Q: The target is an SsgA family sporulation and cell division regulator from Streptomycetaceae: MDLITARTTMQLRTGVDTVVPVTAECSYSTADPFAVRCQFPGERDSVDWVFGRDLLARGLTAGCGDGDVHIAPADRQNVYIAVAGPNGVALLVASVSDLVDFLTRSYALVPKGTEGAHIDWDACIDRLLASPS
The starting design is a 91-residue minibinder: NKRKKLKKQLKKLLEKFQEKDPEEFEEVMSNKHKYRKEFESSPEIRQEVKEALIKQFGLDEETAEELVNKLPSAPNELIAVVIAIALIYLQ

Folding the sequences together gives this model.
């Protein structure tokens, strides 16, 4: 059990006063222990966003960002997620309780501060040293 | 033997960083993609990393240049840690 997934409905802003519901599939894997992935399914275009697990956790209570992703509370039940990509900025409104549940499951699987034990530094360094110059 | 020695040095430094400043290590890992982007687009950061490798790891210039040339082939985690160490220790 090294993968956690959750589906949550977010409101994607498509115009000044227009939002549409989208289903996001959020996942957490011990293979990438510092990150969460949110996938927005489309018929042709599946969109993946990868950002810090701790960034998401902090963003639920205070505004946080890493340049491409900003997360901030909207109200007691909702958070804003702003994601900058090649095609512009997407603004989503997501459920706090759904994200708290997802994060709680992820922290039960890999507690905060233990993430580094899941990185194979020997393999990373071997790959680097074997590469062509 | 040179490769094995360098691997041991890199591994020790990575472990020291994680132990000395676990909060900074977590922040770096959470932003690992940004470090690759900055390294690939900035000759200044490339030079700073090279200088840190010489100063902090005791590498000669030829070895440090080789390693910096190889760094874009590394996983994002390793690039991010090496750049973070360079920025911290050069300051």
């Amino acid at each position: 059990m090294d993968l956690i997934t959750a589906r949550t409905t977010m409101q994607l802003r498509t115009g000044v006063d227009t939002v549409v519901p989208v289903t996001a599939e959020c996942s957490y894997s011990t293979a990438d222990p510092f990150a969460v992935r949110c996938q927005f399914p489309g018929e042709r275009d599946s969109v993946d966003w990868v950002f810090g697990r701790d960034l998401l956790a902090r963003g639920l209570t205070a505004g946080c960002g890493d340049g491409d992703v900003h997360i901030a509370p909207a109200d007691r039940q909702n958070v804003y997620i702003a994601v900058a990509g090649p095609n512009g900025v997407a603004l989503l409104v997501a459920s706090v309780s759904d994200l708290v549940d997802f994060l709680t499951r992820s922290y039960a699987l890999v507690p905060k501060g233990t993430e580094g034990a899941h990185i194979d530094w020997d393999a990373c360094i071997d790959r680097l040293l074997a590469s062509p110059s | 033997n040179k490769r094995k020695k360098l691997k041991k040095q890199l591994k020790k430094l990575l472990e020291k960083f994680q132990e000395k400043d676990p909060e900074e290590f977590e922040e770096v890992m959470s932003n690992k993609h940004k470090y690759r982007k900055e390294f690939e687009s900035s000759p200044e950061i490339r030079q700073e990393v090279k200088e840190a490798l010489i100063k902090q790891f005791g590498l000669d210039e030829e070895t440090a240049e080789e390693l910096v040339n190889k760094l874009p082939s590394a996983p994002n985690e390793l690039i991010a840690v090496v750049i973070a160490i360079a920025l911290i220790y050069l300051q």
How does it sit?

A: The structures are computed, and every change in binding is a prediction rather than a measurement. Binder helices 1, 4 and 5 gather around the target helix running from W121 to L129. Binder L10, L14, L71 and L78 cover its hydrophobic side chains, while K7 and K11 pair with target D122 and D126. From helix 2, binder F25 and M29 touch target F34 and W121.

Q: What does R3K + A74M do?

A: It is predicted to bind more weakly. Binder K3 keeps arginine's hydrogen bond to the target L129 backbone and adds one to S131, but stops resting against L129. M74 reaches target R127, while binder K7 loses its salt bridge to D122. Those losses may outweigh the gains.

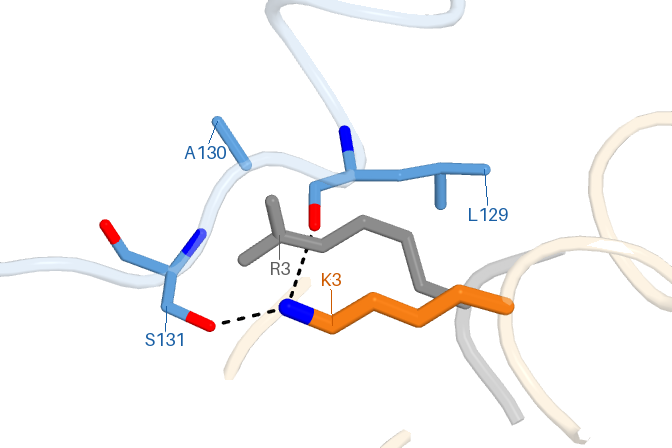
R3K near target L129 and S131, with the old side chain gray, the new one orange and target residues blue. The close-ups each come from a single predicted structure, whose polar contacts are dashed; a bond that most other predictions lack is treated as absent in the text.

Q: And E26K + H33L + K34I?

A: This underperforms in silico. Binder L33 and I34 make fuller contact with target V50 and D66. K26 escapes the like charges of target D54 and E115 but gives up the salt bridge to K112, a possible cost.

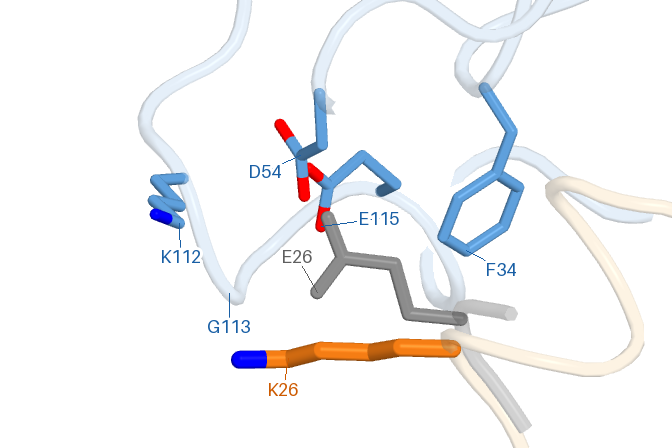
E26K beside target F34, D54, K112 and E115.

Q: What about K11V + L14Q + K34Y?

A: Predicted binding weakens, and no reliable pose emerges. Valine cannot replace binder K11's salt bridge to target D122, and glutamine puts a polar group where L14 meets target W121. Either could matter.

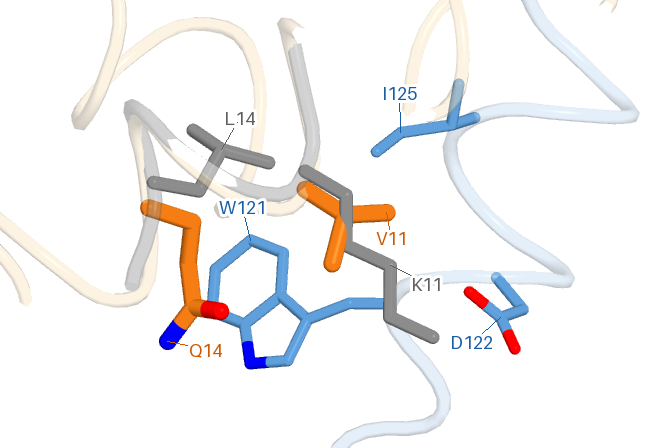
K11V and L14Q with target W121, D122 and I125.

Q: How does K70R + A74M fare?

A: It is predicted to bind more weakly. Binder R70 hydrogen-bonds to the backbone of target L128 and A130 instead of L129, and M74 adds contact with R127. The K7 salt bridge to target D122 disappears again, which may offset this.

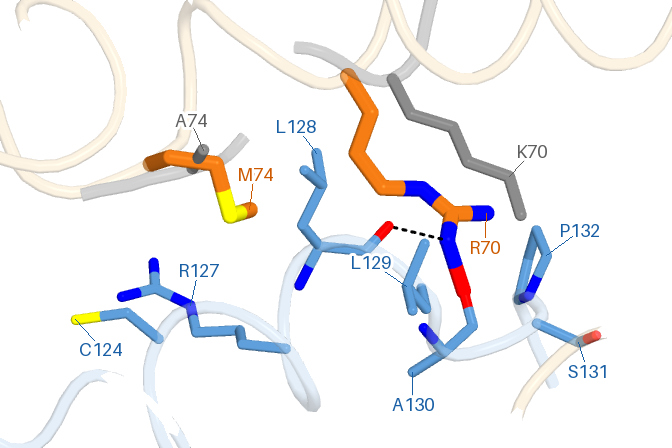
K70R and A74M along target R127 to P132.

Q: And R3K + L14M + A74V?

A: The combination underperforms in silico. Binder M14 still touches target W121, and V74 reaches R127. However, K3 no longer lies against target L129 and binder L78 leaves W121, suggesting a looser hydrophobic fit.

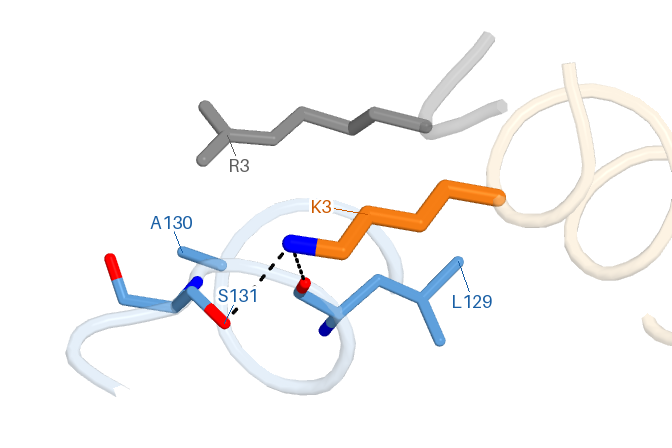
R3K next to target L129, A130 and S131.

Q: What comes of L14A + M29Y?

A: Weaker binding is predicted, with no dependable placement. Both original binder residues touch target W121. Alanine may leave a gap there, while tyrosine may be too bulky and rigid to replace methionine.

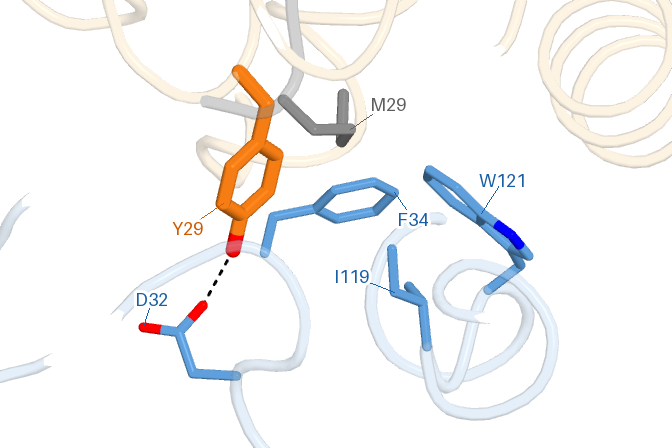
M29Y among target D32, F34, I119 and W121.

Q: And R3K + K70R?

A: Predicted binding is essentially unchanged, so the starting design remains the parent sequence. Both swaps keep their positive charge and their hydrogen bonds to the target L129 backbone. Binder R70 gains contact with target L128 as K3 loses some with L129, perhaps an even trade.

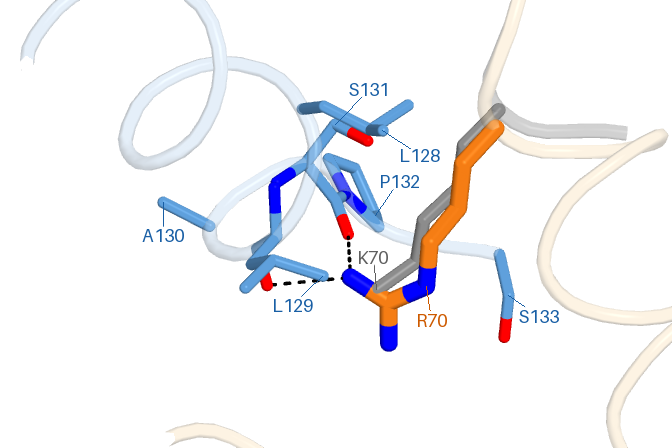
K70R alongside target L128 to S133.

Q: What happens with F25Q + E26D + M29R?

A: It is predicted to bind far more weakly, and the pose is uncertain. Binder F25 and M29 cover target F34 and W121. Polar and charged replacements probably suit those aromatic rings poorly, though the shorter D26 may contribute.

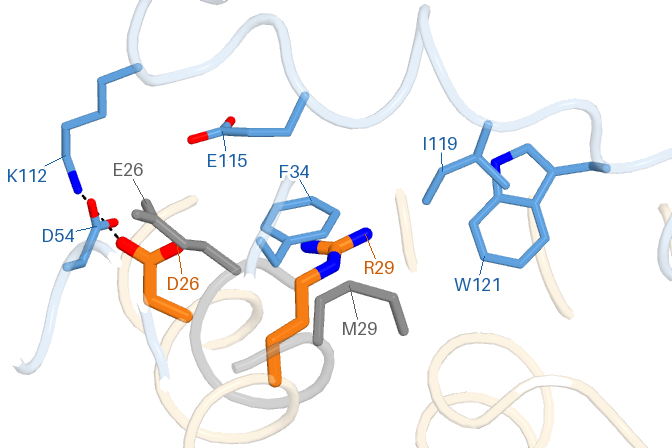
E26D and M29R near target F34, D54, K112 and W121.

Q: How about S30Q + S73G + E77K?

A: This outperforms in silico and becomes the parent sequence. Where serine only grazes the target, binder Q30 contacts F34 and D54 and hydrogen-bonds to the backbone from G52 to D54. E77K removes a negative charge near target D32, and G73 makes no lasting contact. The new bonds and reduced repulsion may both help.

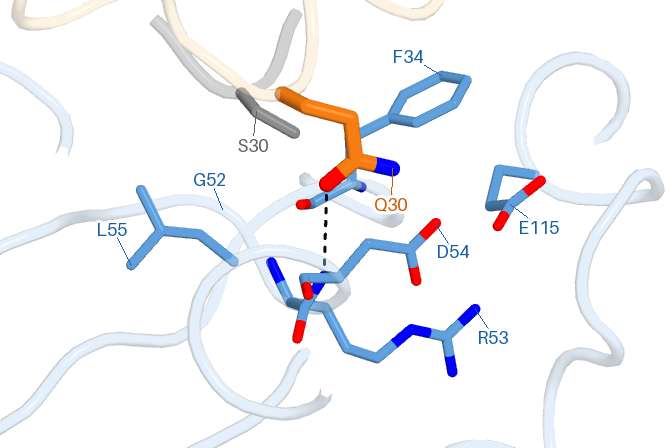
S30Q with target F34, G52, R53 and D54.

Q: From there, L14W + E26N + K37N?

A: Predicted binding is weaker, and the pose shifts. Binder W14 keeps target W121 but loses I125. N26 hydrogen-bonds to target D54, yet the salt bridges from binder 26 to K112 and from 37 to D68 both go, plausibly at a cost.

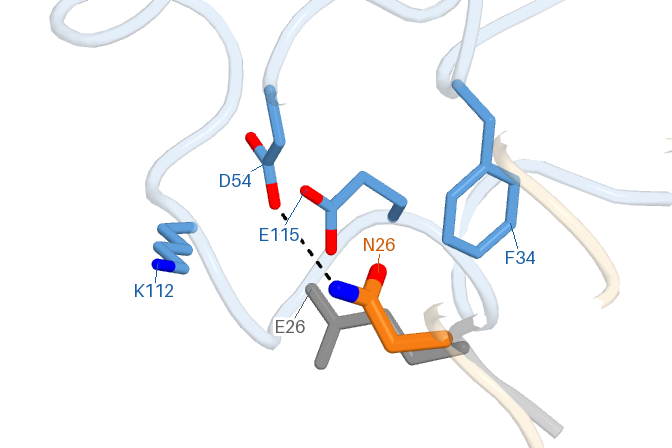
E26N near target F34, D54, K112 and E115.

Q: What about K7E + E66Q + L78Y?

A: It underperforms in silico. Binder E7 turns a salt bridge with target D126 into a meeting of like charges, the likeliest explanation. Neither Q66 nor Y78 holds a steady contact with the target.

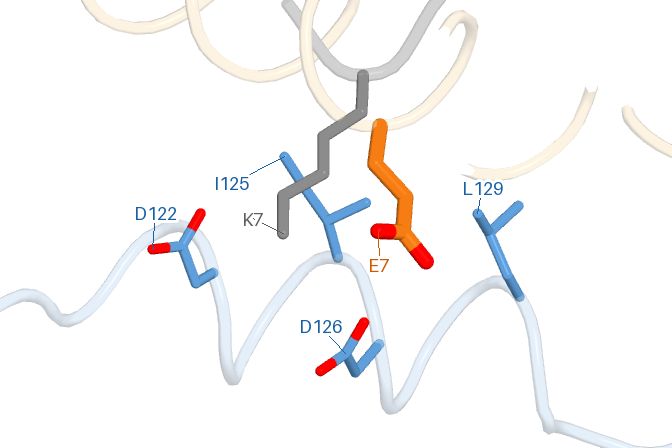
K7E facing target D122, I125, D126 and L129.

Q: And Q18L + M29S + N31K?

A: Much weaker binding is predicted, without a trustworthy pose. Binder Q18 and N31 only brush the target, so suspicion falls on M29S: serine is too short to span target F34 and W121.

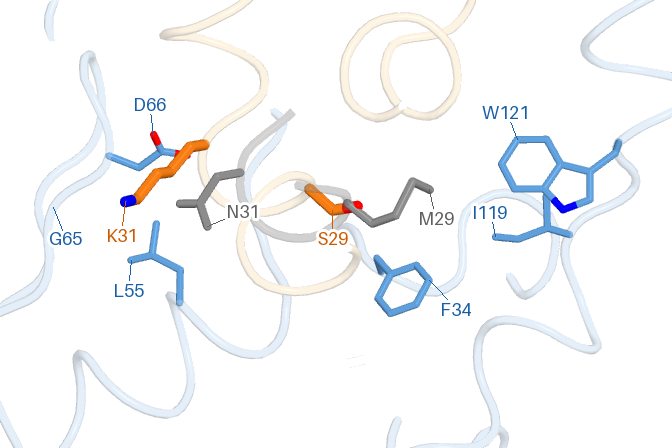
N31K and M29S with target F34, L55, D66 and W121.

Q: What does Q30V + K70L do?

A: The pair is predicted to bind more tightly and is carried forward. The pose shifts, with binder V30 against target F34, F51 and G52, and L70 against L128, S131 and S133. Both positions trade hydrogen bonds for nonpolar contact, which may suit these partly hydrophobic surfaces.

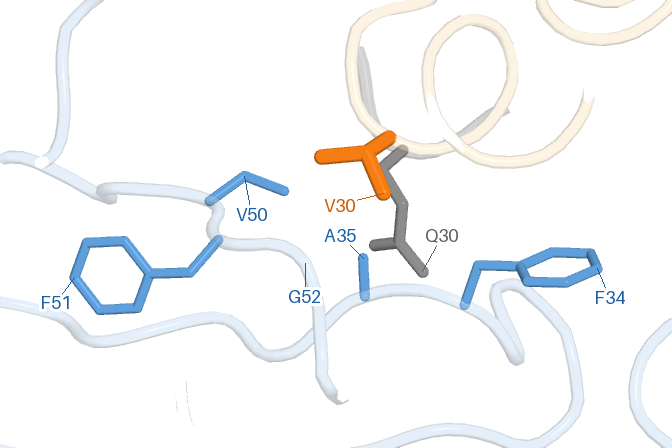
Q30V with target F34, V50, F51 and G52, the old binder overlaid on the new pose.

Q: And N1S + E26R + L70R?

A: This underperforms in silico. Binder R26 pairs with target D54 and E115, but sits near positive K112 and leaves F34. R70 swaps leucine's packing for hydrogen bonds to the target backbone, and S1 stays clear. Lost packing, including binder L78 against target I125, may be responsible.

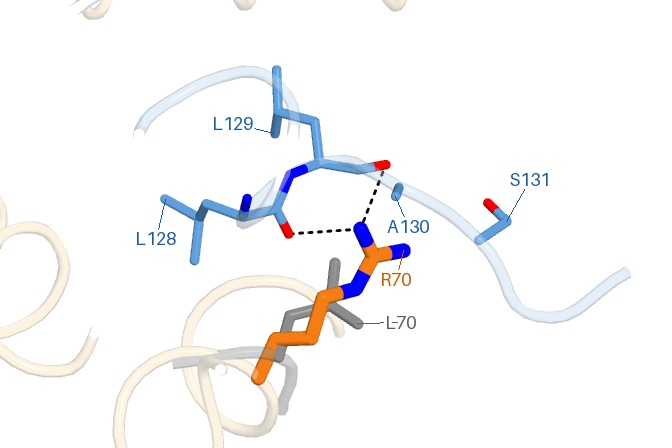
L70R beside target L128 to S131, the old binder overlaid on the new pose.

Q: How does L10N + E26H + E66A fare?

A: It is predicted to bind far more weakly, and no convincing pose forms. Binder L10 covers target I125, a poor setting for polar asparagine. H26 also alters a neighbor of target F34, whereas binder E66 has no steady contact to lose.

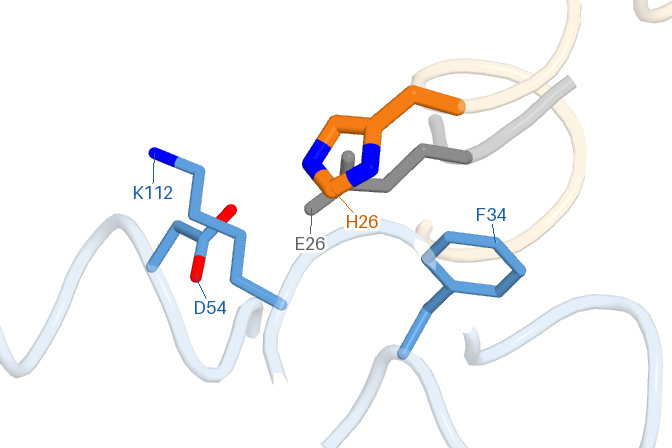
E26H near target F34, D54 and K112.

Q: What about K7R + L70I + L78Y?

A: It underperforms by a wide margin in silico. Binder R7 preserves the salt bridges to target D122 and D126, but I70 retains only L128. Y78 loses leucine's contacts with target W121, C124, I125 and L128, suggesting that tyrosine does not fit there.

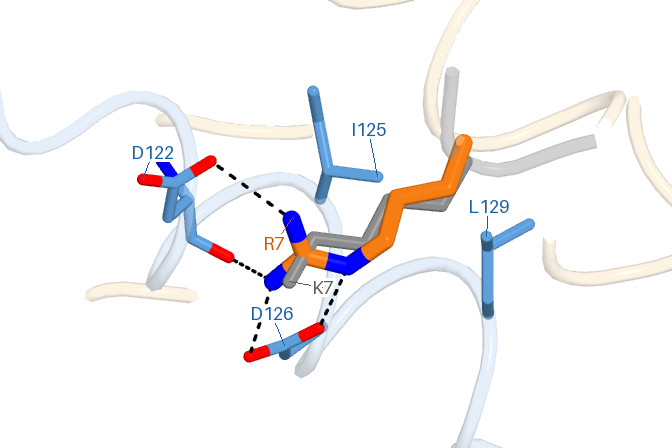
K7R with target D122, I125, D126 and L129.

Q: And L14I + L70R + A74M?

A: Tighter binding is predicted, making this the parent sequence. Binder I14 keeps target W121, R70 hydrogen-bonds to the L128 and A130 backbone, and M74 lies against R127 and L128. R70 and M74 underperform together on the starting design, so their value seems to depend on context. Here binder K7 keeps its salt bridges, though the contacts do not settle the cause.

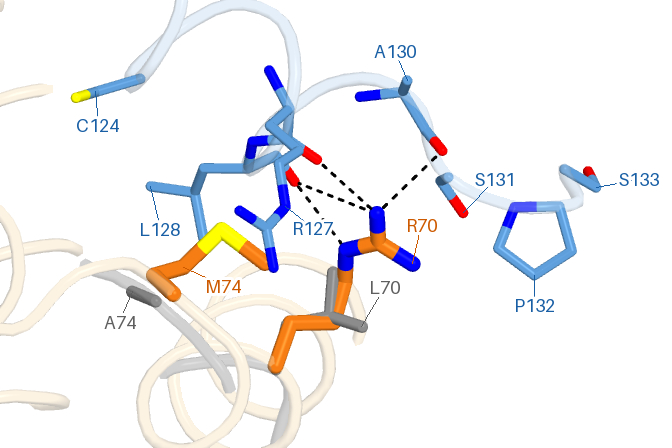
L70R and A74M with target C124, R127, L128 and A130.

Q: Which design is best overall?

A: That one, which is predicted to bind far more tightly than the start, with a confidently modelled interface. It carries L14I + S30V + K70R + S73G + A74M + E77K: NKRKKLKKQLKKLIEKFQEKDPEEFEEVMVNKHKYRKEFESSPEIRQEVKEALIKQFGLDEETAEELVNRLPGMPNKLIAVVIAIALIYLQ

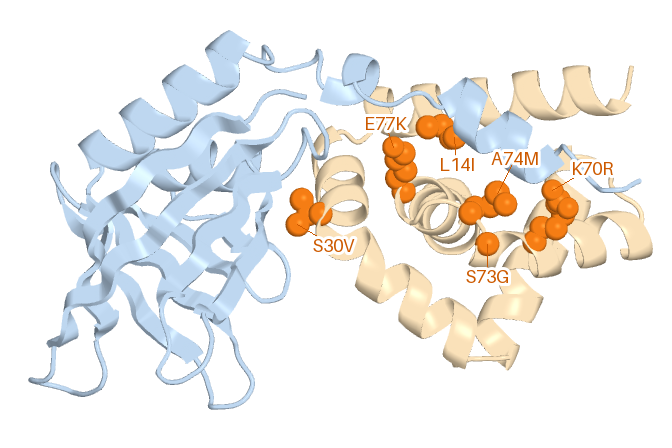
The final complex, target pale blue and binder pale orange, with side chains that differ from the start as orange spheres.

Q: What does this target want from a binder?

A: The predictions favor hydrophobic cover for target F34, W121, I125 and L128, supplied by binder L10, I14, F25, M29, L71 and L78, with V30 reaching target V50 and F51. They also favor positive side chains at binder 7 and 11, opposite target D122 and D126, and lysine over glutamate at 77. Binder R3 and R70 can bond to the target backbone around L129, though leucine also serves at 70, and M74 helps cover L128.

Since mutations always come in groups, individual blame is uncertain. Still, the predictions argue against polar residues at binder 10, 14 and 25, an acid at 7, tyrosine at 78, and replacing E26 or M29.